# A nanobody against a Bacillaceae spore germination protein

The target is a spore germination protein from Bacillaceae, or possibly one domain of it: MPSNKVLSIKEDLKEKIMQSEDAVFKELHTKEKYIEALYIKTNSDETVIQDYVVKPFFENATAERFLNYLQSHPKVKPFENKEQTLEELIRGVAVLFYQDFIFLF

The starting binder is a 119-residue nanobody: QVQLQESGGGLVQAGGSLRLSCAASGSILSDANVGWYRQAPGKLRELVAAITIGGSTDYADSVKGRFTISRDNAKNTVYLQMNSLKAEDTAVYYCNARKLIDGIGYFYWGQGTQVTVSS

Modelled complex:
């Protein structure tokens, strides 16, 4: 379960973009792991989301293997702060919530 | 910007030993889950050994009984003792730290240190 701080950041970002008709709140889960992705559809490349988030989520069977994939991917940036994250989200970067981590993709 | 620095790699004969060290600026490793990963050419980076904040350890099957991860909080350093080295252990070894700061997870990678095991 994510920390209260991560949950708070997630809900605040959702609130800030929910007025956009193109906001997407995608949830993926297996028995072993759960991820949520936030992005603005018209500003994002959905084939990138499918190929680099959705497909690897199901291809990596364990929570640890998927975490290693995310933290090792050259296009993934770590979280710095909420304001910078909102700016990236608006530019079409996906924001991923996985365990206690926030990744920008 | 936090940086991790690996050291202790090099060339060693099969059956030999090496001790890798991972150090960081400040004391960030004392409150971090730390792992050693390795990557051979053409392969994915794989977990070798991990140590939690509480001191629990875990190892890849291929290194159990030969490698030991340990933590020295006073020195802000994590070690990987590698004994009975095999040619298959040849890889770049990376230190990874995962830490919660104000409830948010952060991760850090070092630059890597080459370990080469000759037959």
């Amino acid at each position: 379960m994510p920390s209260n701080k991560v949950l708070s950041i997630k809900e605040d970002l959702k609130e800030k973009i929910m007025q956009s008709e193109d906001a997407v709140f995608k949830e993926l889960h297996t028995k072993e792991k759960y991820i949520e992705a936030l992005y603005i559809k018209t500003n994002s490349d959905e084939t990138v989301i499918q190929d680099y988030v959705v497909k690897p989520f199901f291809e990596n069977a364990t929570a640890e293997r998927f975490l290693n994939y995310l933290q090792s991917h050259p296009k993934v940036k770590p979280f710095e702060n909420k304001e910078q994250t909102l700016e990236e989200l608006i530019r079409g970067v996906a924001v991923l919530f996985y365990q206690d981590f926030i990744f920008l993709f | 910007q936090v940086q991790l620095q690996e050291s202790g790699g090099g060339l060693v004969q099969a059956g030999g030993s090496l001790r890798l060290s991972c150090a960081a600026s400040g004391s960030i490793l004392s409150d971090a889950n730390v792992g050693w990963y390795r990557q051979a050419p053409g392969k994915l980076r794989e977990l070798v050994a991990a140590i939690t904040i509480g001191g629990s350890t875990d190892y890849a099957d291929s290194v159990k009984g030969r490698f030991t991860i340990s933590r020295d909080n006073a020195k802000n350093t994590v070690y990987l003792q590698m004994n009975s080295l095999k040619a298959e252990d040849t890889a770049v070894y990376y230190c990874n730290a995962r830490k919660l700061i104000d409830g948010i997870g952060y991760f850090y990678w070092g630059q890597g240190t080459q370990v080469t095991v000759s037959s």

The complexes described here are modeled, and every binding outcome is a prediction drawn from them rather than a measurement. Numbering is sequential along each chain and follows no antibody scheme.

The site on the target comprises an N-terminal stretch from Ser3 to Ile9, a helix carrying Glu64, Leu67, Asn68 and Gln71, a loop from Val76 to Phe79, and Asp100, which leads into a strand bearing Phe101 and Phe103. The nanobody meets it mainly through CDR3, with framework residues Tyr37 and Trp109 resting against the target's Asn68 and Gln71, respectively.

## The flank of CDR3

Against the target, the L100I, D102N variant is predicted to perform on par with the starting design. The binder's Leu100 lies against target Asp100, which isoleucine only grazes. Binder residue 102 hardly reaches target Lys5 as either aspartate or asparagine, so its charge probably contributes little. Neither substitution is kept.

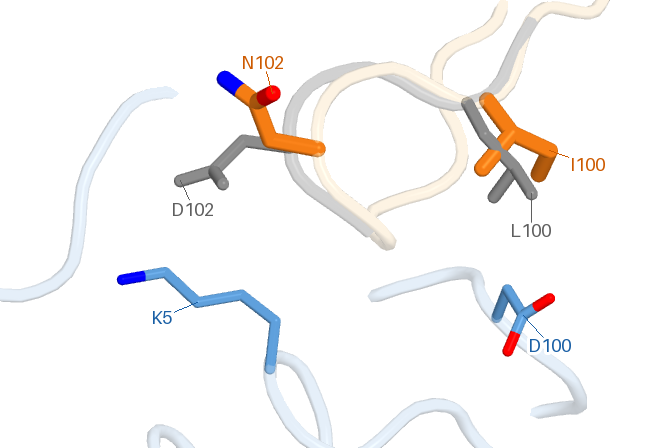
L100I and D102N beside target Lys5 and Asp100, with old side chains in gray, new ones in orange and target residues in blue. Here and below, any dashes link polar atoms that lie close in one sampled model; a bond that most other predictions lack is treated as absent in the text.

L100V, computed against the starting design, comes out flat for binding. Valine also falls short of target Asp100, and the binder's Tyr106 loses contact with target Phe79. An aliphatic group against an aspartate is a modest pairing, which may be why shortening it costs so little. Leu100 stays.

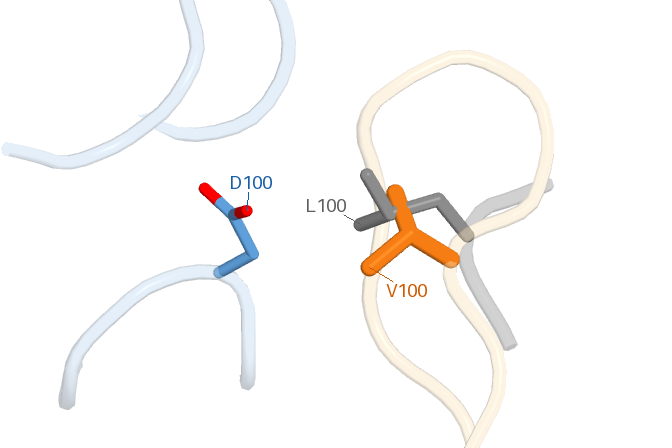
L100V beside target Asp100.

## The tip and base of CDR3

Relative to the starting design, I104W makes the nanobody a far poorer predicted binder. Its Ile104 sits among the target's Lys5, Ile9 and Phe79, a largely nonpolar niche if we count the lysine's methylenes. With tryptophan, the complex cannot be modeled reliably. The indole is probably too bulky for that space.

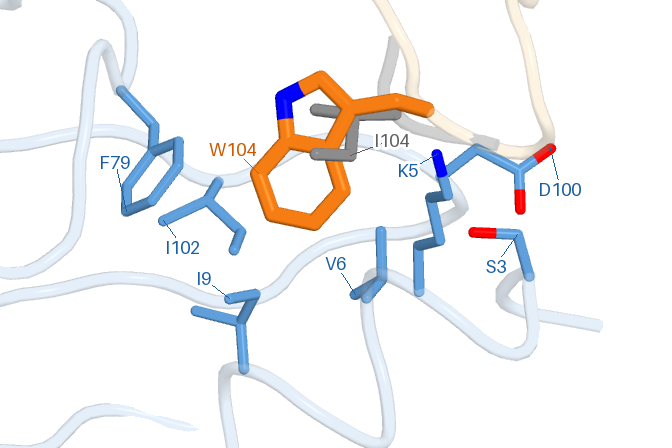
I104W among target residues including Lys5, Val6, Ile9 and Phe79.

I28F with N96G is likely, relative to the starting design, to benefit binding. Binder residue 28, in CDR1, has no persistent contact with the target before or after. At the base of CDR3, glycine gives up the hydrogen bond from Asn96 to target Gln71, and the binder's Phe107 loses touch with target Pro78. These contacts do not explain the gain, and neither substitution can take the credit alone. Both are carried forward in what is now the best design so far.

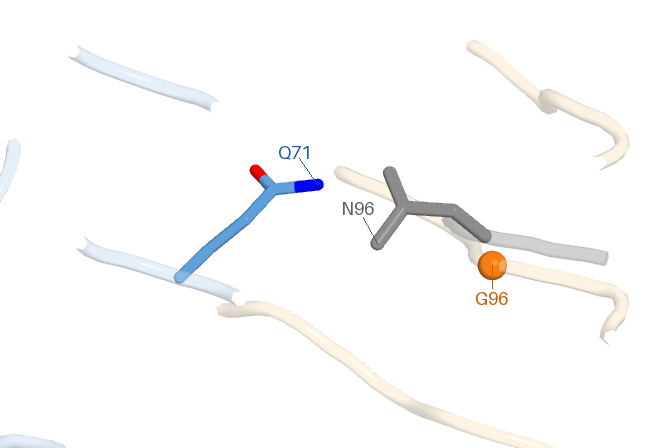
N96G beside target Gln71.

The predicted effect of R98K with G103R on binding, judged against the best design so far, is a large reduction. The binder's Arg98 does several jobs: it forms a salt bridge with target Glu64, hydrogen-bonds to Gln71, and lies against Leu67 and Phe101. Lysine retains only the salt bridge and the Phe101 contact. Binder residue 103 keeps its backbone hydrogen bond to target Ser3, but the nanobody shifts. Its Ile104 leaves target Ile9, and the framework loses the backbone hydrogen bond from Arg45 to target Asn68, along with Trp109's bond to the Gln71 backbone. Either substitution could be responsible, and both are dropped.

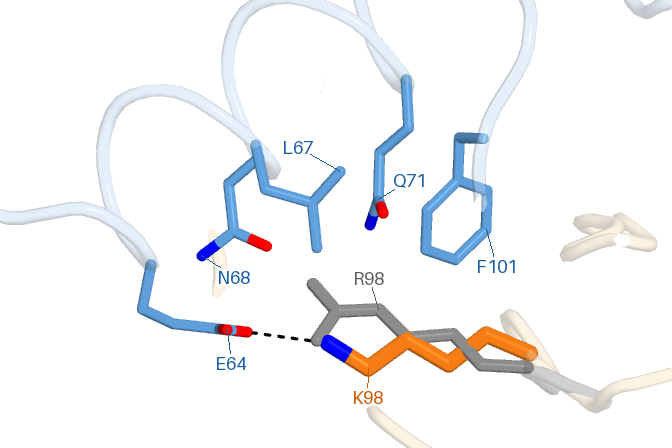
R98K with target Glu64, Leu67, Asn68, Gln71 and Phe101.

## CDR3 around the target's Phe101

The complex with the Y106D variant is predicted to be far less tight than that of the best design so far. The binder's Tyr106 rests against target Phe79, whereas aspartate leaves the nanobody without a dependable placement. Trading a broad aromatic ring for a small carboxylate, which is costly to strip of water, plausibly suits this surface poorly.

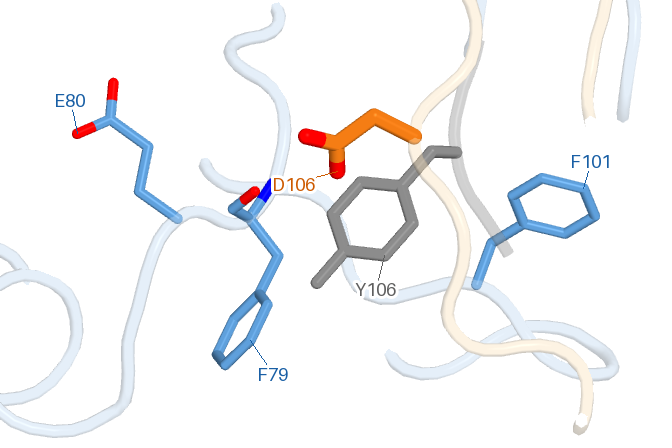
Y106D laid onto the earlier design's pose, with target Phe79, Glu80 and Phe101.

Against the target, the G105V variant is predicted to perform worse than the best design so far. The binder's Gly105 makes a main-chain hydrogen bond with the backbone of target Asp100. Valine preserves it and adds contact with target Asp100 and Phe101. Elsewhere in the binder, Arg98 gains a hydrogen bond to target Asn68 and Phe107 regains Pro78, while Arg45 loses Asn68 and Leu100 loses Asp100. The added contacts do not pay off, perhaps because a side chain here strains a close backbone approach that glycine makes easily.

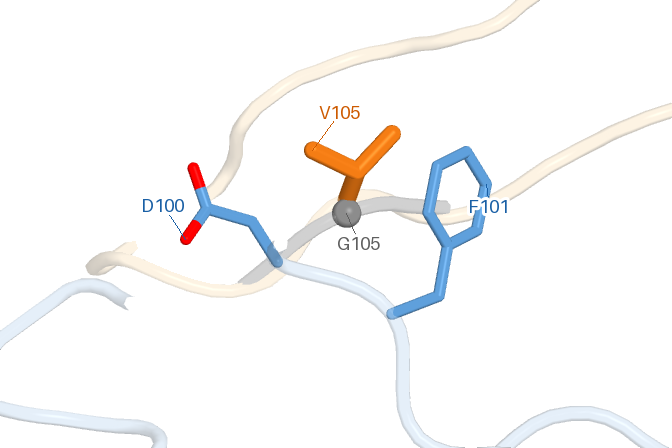
G105V against target Asp100 and Phe101.

R98E with G105I, computed against the best design so far, is strongly negative for binding. No trustworthy arrangement emerges, so we can reason only from the earlier contacts. Glutamate would face target Glu64 with a like charge where there was a salt bridge, and isoleucine would crowd the backbone pairing with target Asp100. Their effects cannot be separated.

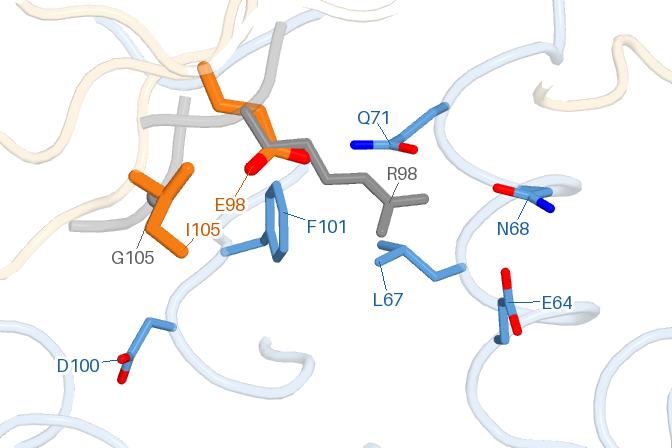
R98E and G105I with target residues including Glu64, Gln71, Asp100 and Phe101.

Relative to the best design so far, G103R with G105F makes the nanobody a much poorer predicted binder. Both glycines engage the target through their backbones, at Ser3 and Asp100 respectively, and with both replaced the model finds no convincing fit. Large side chains may obstruct that approach or reshape the loop, though the share of each is unknown.

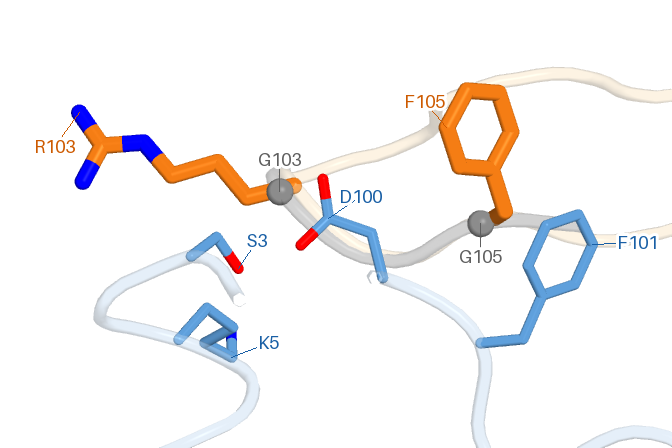
G103R and G105F with target Ser3, Lys5, Asp100 and Phe101.

R98Q with Y106V is likely to be very detrimental to binding, relative to the best design so far. Glutamine still hydrogen-bonds to target Gln71 and touches Phe101, but the Glu64 salt bridge and Leu67 contact are gone. Valine loses target Phe79 and merely brushes Phe101. In the binder's framework, Leu47 gains contact with target Asn68, while Arg45 loses its bond there and Trp109 lets go of Gln71. Loss of the charge, the ring or both could account for the result.

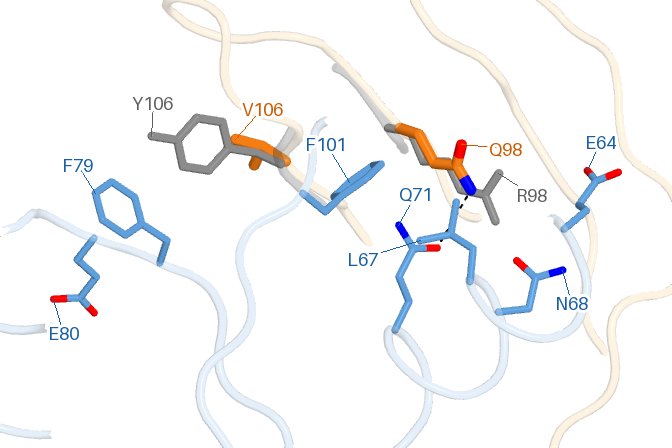
R98Q and Y106V with target residues including Glu64, Gln71, Phe79 and Phe101.

## The nonpolar side chains of CDR3 and their neighbors

The predicted effect of I104S on binding, judged against the best design so far, is a large reduction. Serine is small and polar, with little to offer the niche between target Lys5, Ile9 and Phe79, and the nanobody's position becomes uncertain. Taken with the tryptophan result, this suggests a space that needs filling with nonpolar bulk but has a size limit.

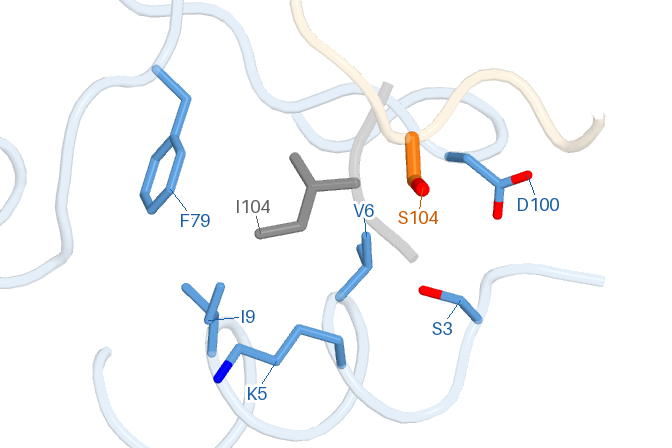
I104S laid onto the earlier design's pose, with target residues including Lys5, Ile9 and Phe79.

The complex with the F107L variant is expected to be far less tight than that of the best design so far. The binder's Phe107 lies against target Gln71, Phe101 and Phe103, of which leucine reaches only Gln71. The binder's Arg45 also loses its bond to target Asn68, and Trp109 its packing against Gln71. Hydrophobicity alone seems insufficient here, where a ring's reach and flat face can engage the target's phenylalanines.

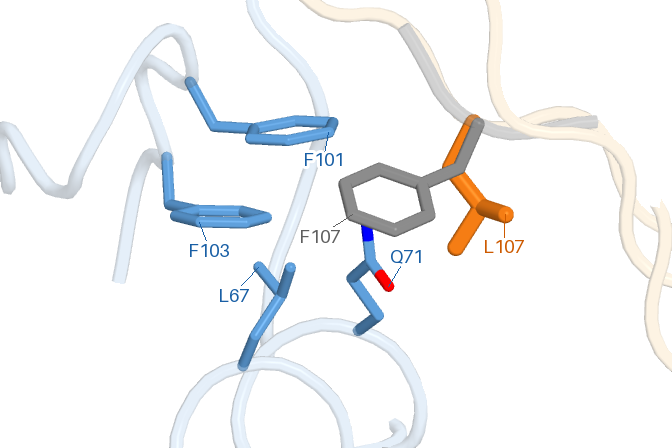
F107L with target Leu67, Gln71, Phe101 and Phe103.

Against the target, the G96N, I104L variant is predicted to perform worse than the best design so far. The restored asparagine only skims target Gln71, while leucine keeps the isoleucine's partners and adds target Val6. Target Asn68 gains hydrogen bonds from the binder's Tyr37 and Arg98 and loses the one from Arg45. The contacts offer no clear explanation: undoing Gly96 or changing the branching at 104 could each matter. The binder retains Gly96 and Ile104.

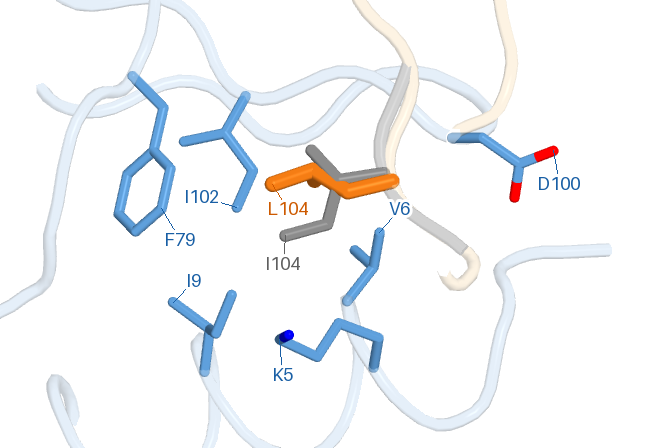
I104L among target residues including Lys5, Val6, Ile9 and Phe79.

Y106N, computed against the best design so far, is strongly negative for binding. Asparagine loses target Phe79 and scarcely reaches Phe101, and the binder's Arg45 again loses its bond to target Asn68. Since this neutral residue also fares badly, charge alone is unlikely to explain the aspartate result. The missing ring is the common factor, although its role probably extends beyond the Phe79 contact, which the L100V variant loses without evident cost.

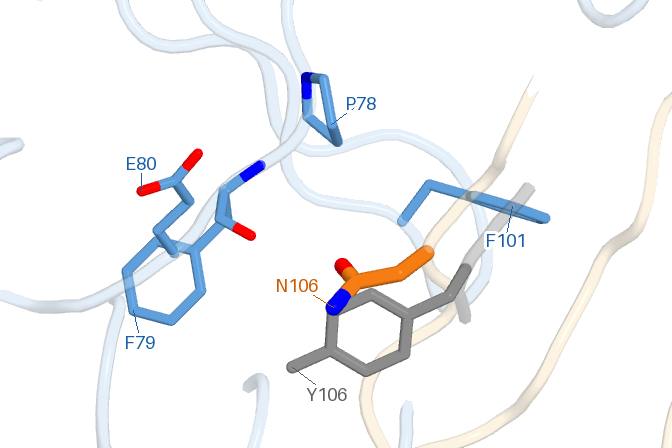
Y106N with target Pro78, Phe79, Glu80 and Phe101.

Relative to the best design so far, I104L with F107P makes the nanobody a far poorer predicted binder. The modeled complex is too uncertain to read contacts from. Proline would remove the aromatic ring facing target Phe101 and Phe103 and constrain the CDR3 backbone. That is a plausible cause, but leucine may contribute too, as it appears only in paired substitutions.

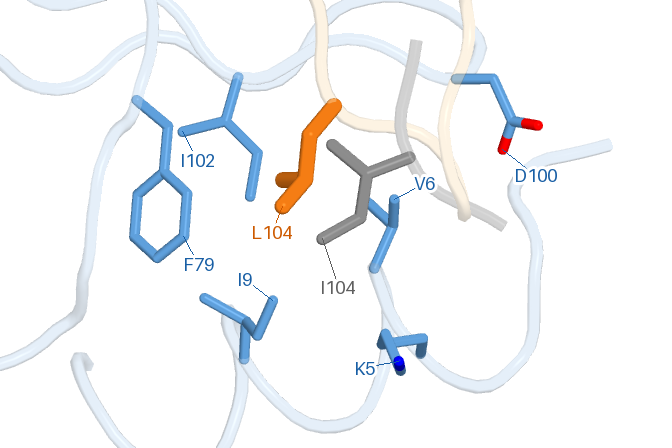
I104L with target Lys5, Val6, Ile9, Phe79, Asp100 and Ile102.

F107W is likely, relative to the best design so far, to benefit binding. Tryptophan keeps the contacts with target Gln71, Phe101 and Phe103 and extends to Val76, Lys77 and Pro78. It also hydrogen-bonds to the Gln71 backbone, presumably through the indole NH that phenylalanine lacks. Next door, the binder's Tyr106 now rests on target Pro78 and hydrogen-bonds to the Phe79 backbone. The larger ring appears to bridge the target's helix, loop and strand. Trp107 is carried forward in the new best design so far.

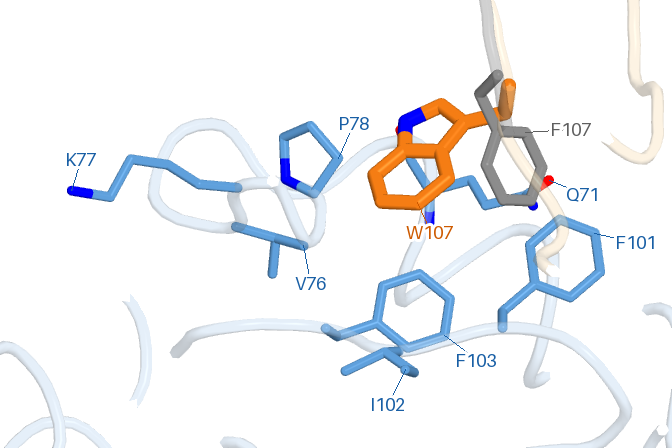
F107W with target residues including Gln71, Val76, Lys77, Pro78, Phe101 and Phe103.

The predicted effect of L100P with G105Y on binding, judged against the best design so far, is a large reduction. Both original residues meet target Asp100, and the variant cannot be placed with any assurance. Tyrosine may crowd the backbone pairing, in keeping with the other replacements of the binder's Gly105. Proline could also distort CDR3, even though that position tolerates isoleucine and valine.

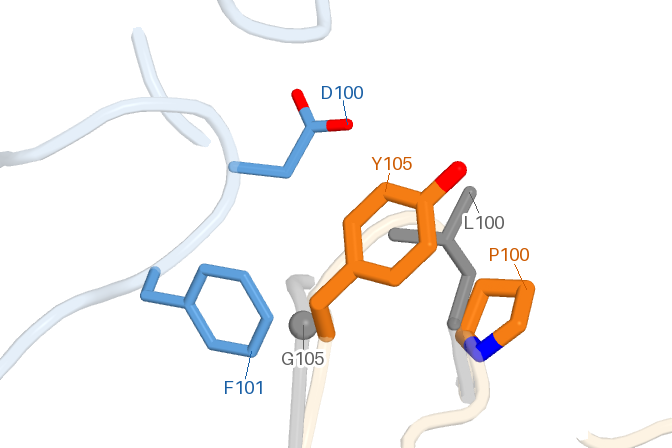
G105Y and L100P laid onto the earlier design's pose, with target Asp100 and Phe101.

The complex with the G105L, Y106A variant is predicted to be far less tight than that of the best design so far. Again, no reliable binding geometry emerges. Leucine adds bulk beside target Asp100, while alanine removes the tyrosine that engages target Pro78 and the Phe79 backbone. Either could do the damage, and neither is kept.

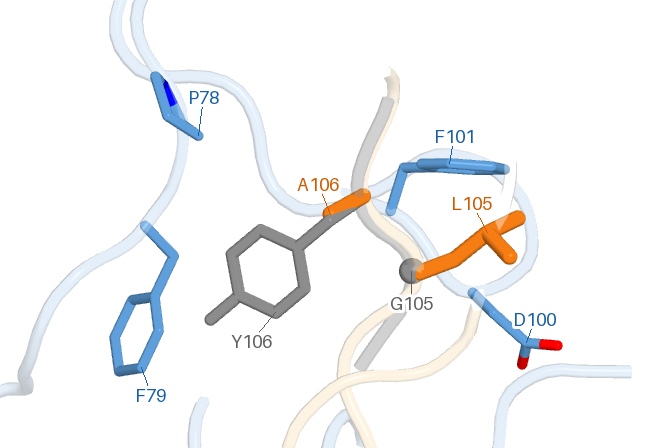
G105L and Y106A laid onto the earlier design's pose, with target Pro78, Phe79, Asp100 and Phe101.

## The interface as a whole

The best design overall carries I28F, N96G and F107W. It is predicted to bind far better than the starting nanobody, and its interface is modeled with confidence.

Its sequence is: QVQLQESGGGLVQAGGSLRLSCAASGSFLSDANVGWYRQAPGKLRELVAAITIGGSTDYADSVKGRFTISRDNAKNTVYLQMNSLKAEDTAVYYCGARKLIDGIGYWYWGQGTQVTVSS

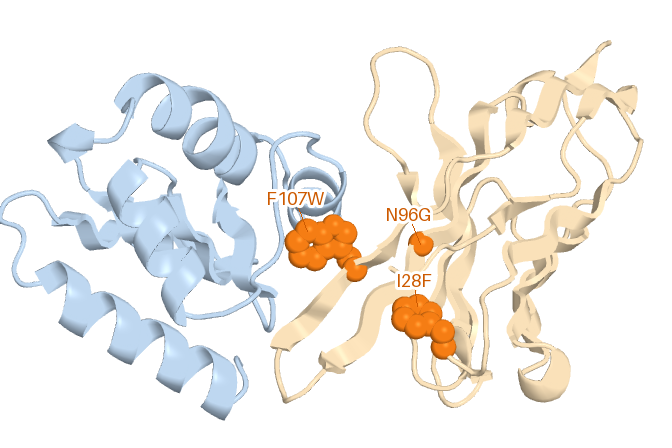
The whole final complex, with the target in pale blue, the binder in pale orange and the side chains that differ from the start as orange spheres.

The predictions favor an interface carried by binder residues 104 to 107. At 104 they favor a medium-sized aliphatic side chain, with isoleucine the best supported, between target Lys5, Ile9 and Phe79. They favor glycine at 105 for backbone pairing with target Asp100, tyrosine at 106 against the target's Pro78 and Phe79, and a large aromatic at 107, preferably tryptophan, which combines broad packing with a hydrogen bond.

Around that core, the binder's Arg98 supplies charge and reach toward target Glu64 and Gln71, and Gly103 bonds to target Ser3. Both look worth keeping, although the evidence comes only from paired substitutions, as it does for Phe28 and Gly96. Framework residues Tyr37, Arg45 and Trp109 support the contact along the target's helix, while binder positions 100 and 102 accept conservative changes.

The predictions argue against a very large or a small polar residue at binder position 104, added bulk at 105, and loss of the aromatic ring at 106 or 107.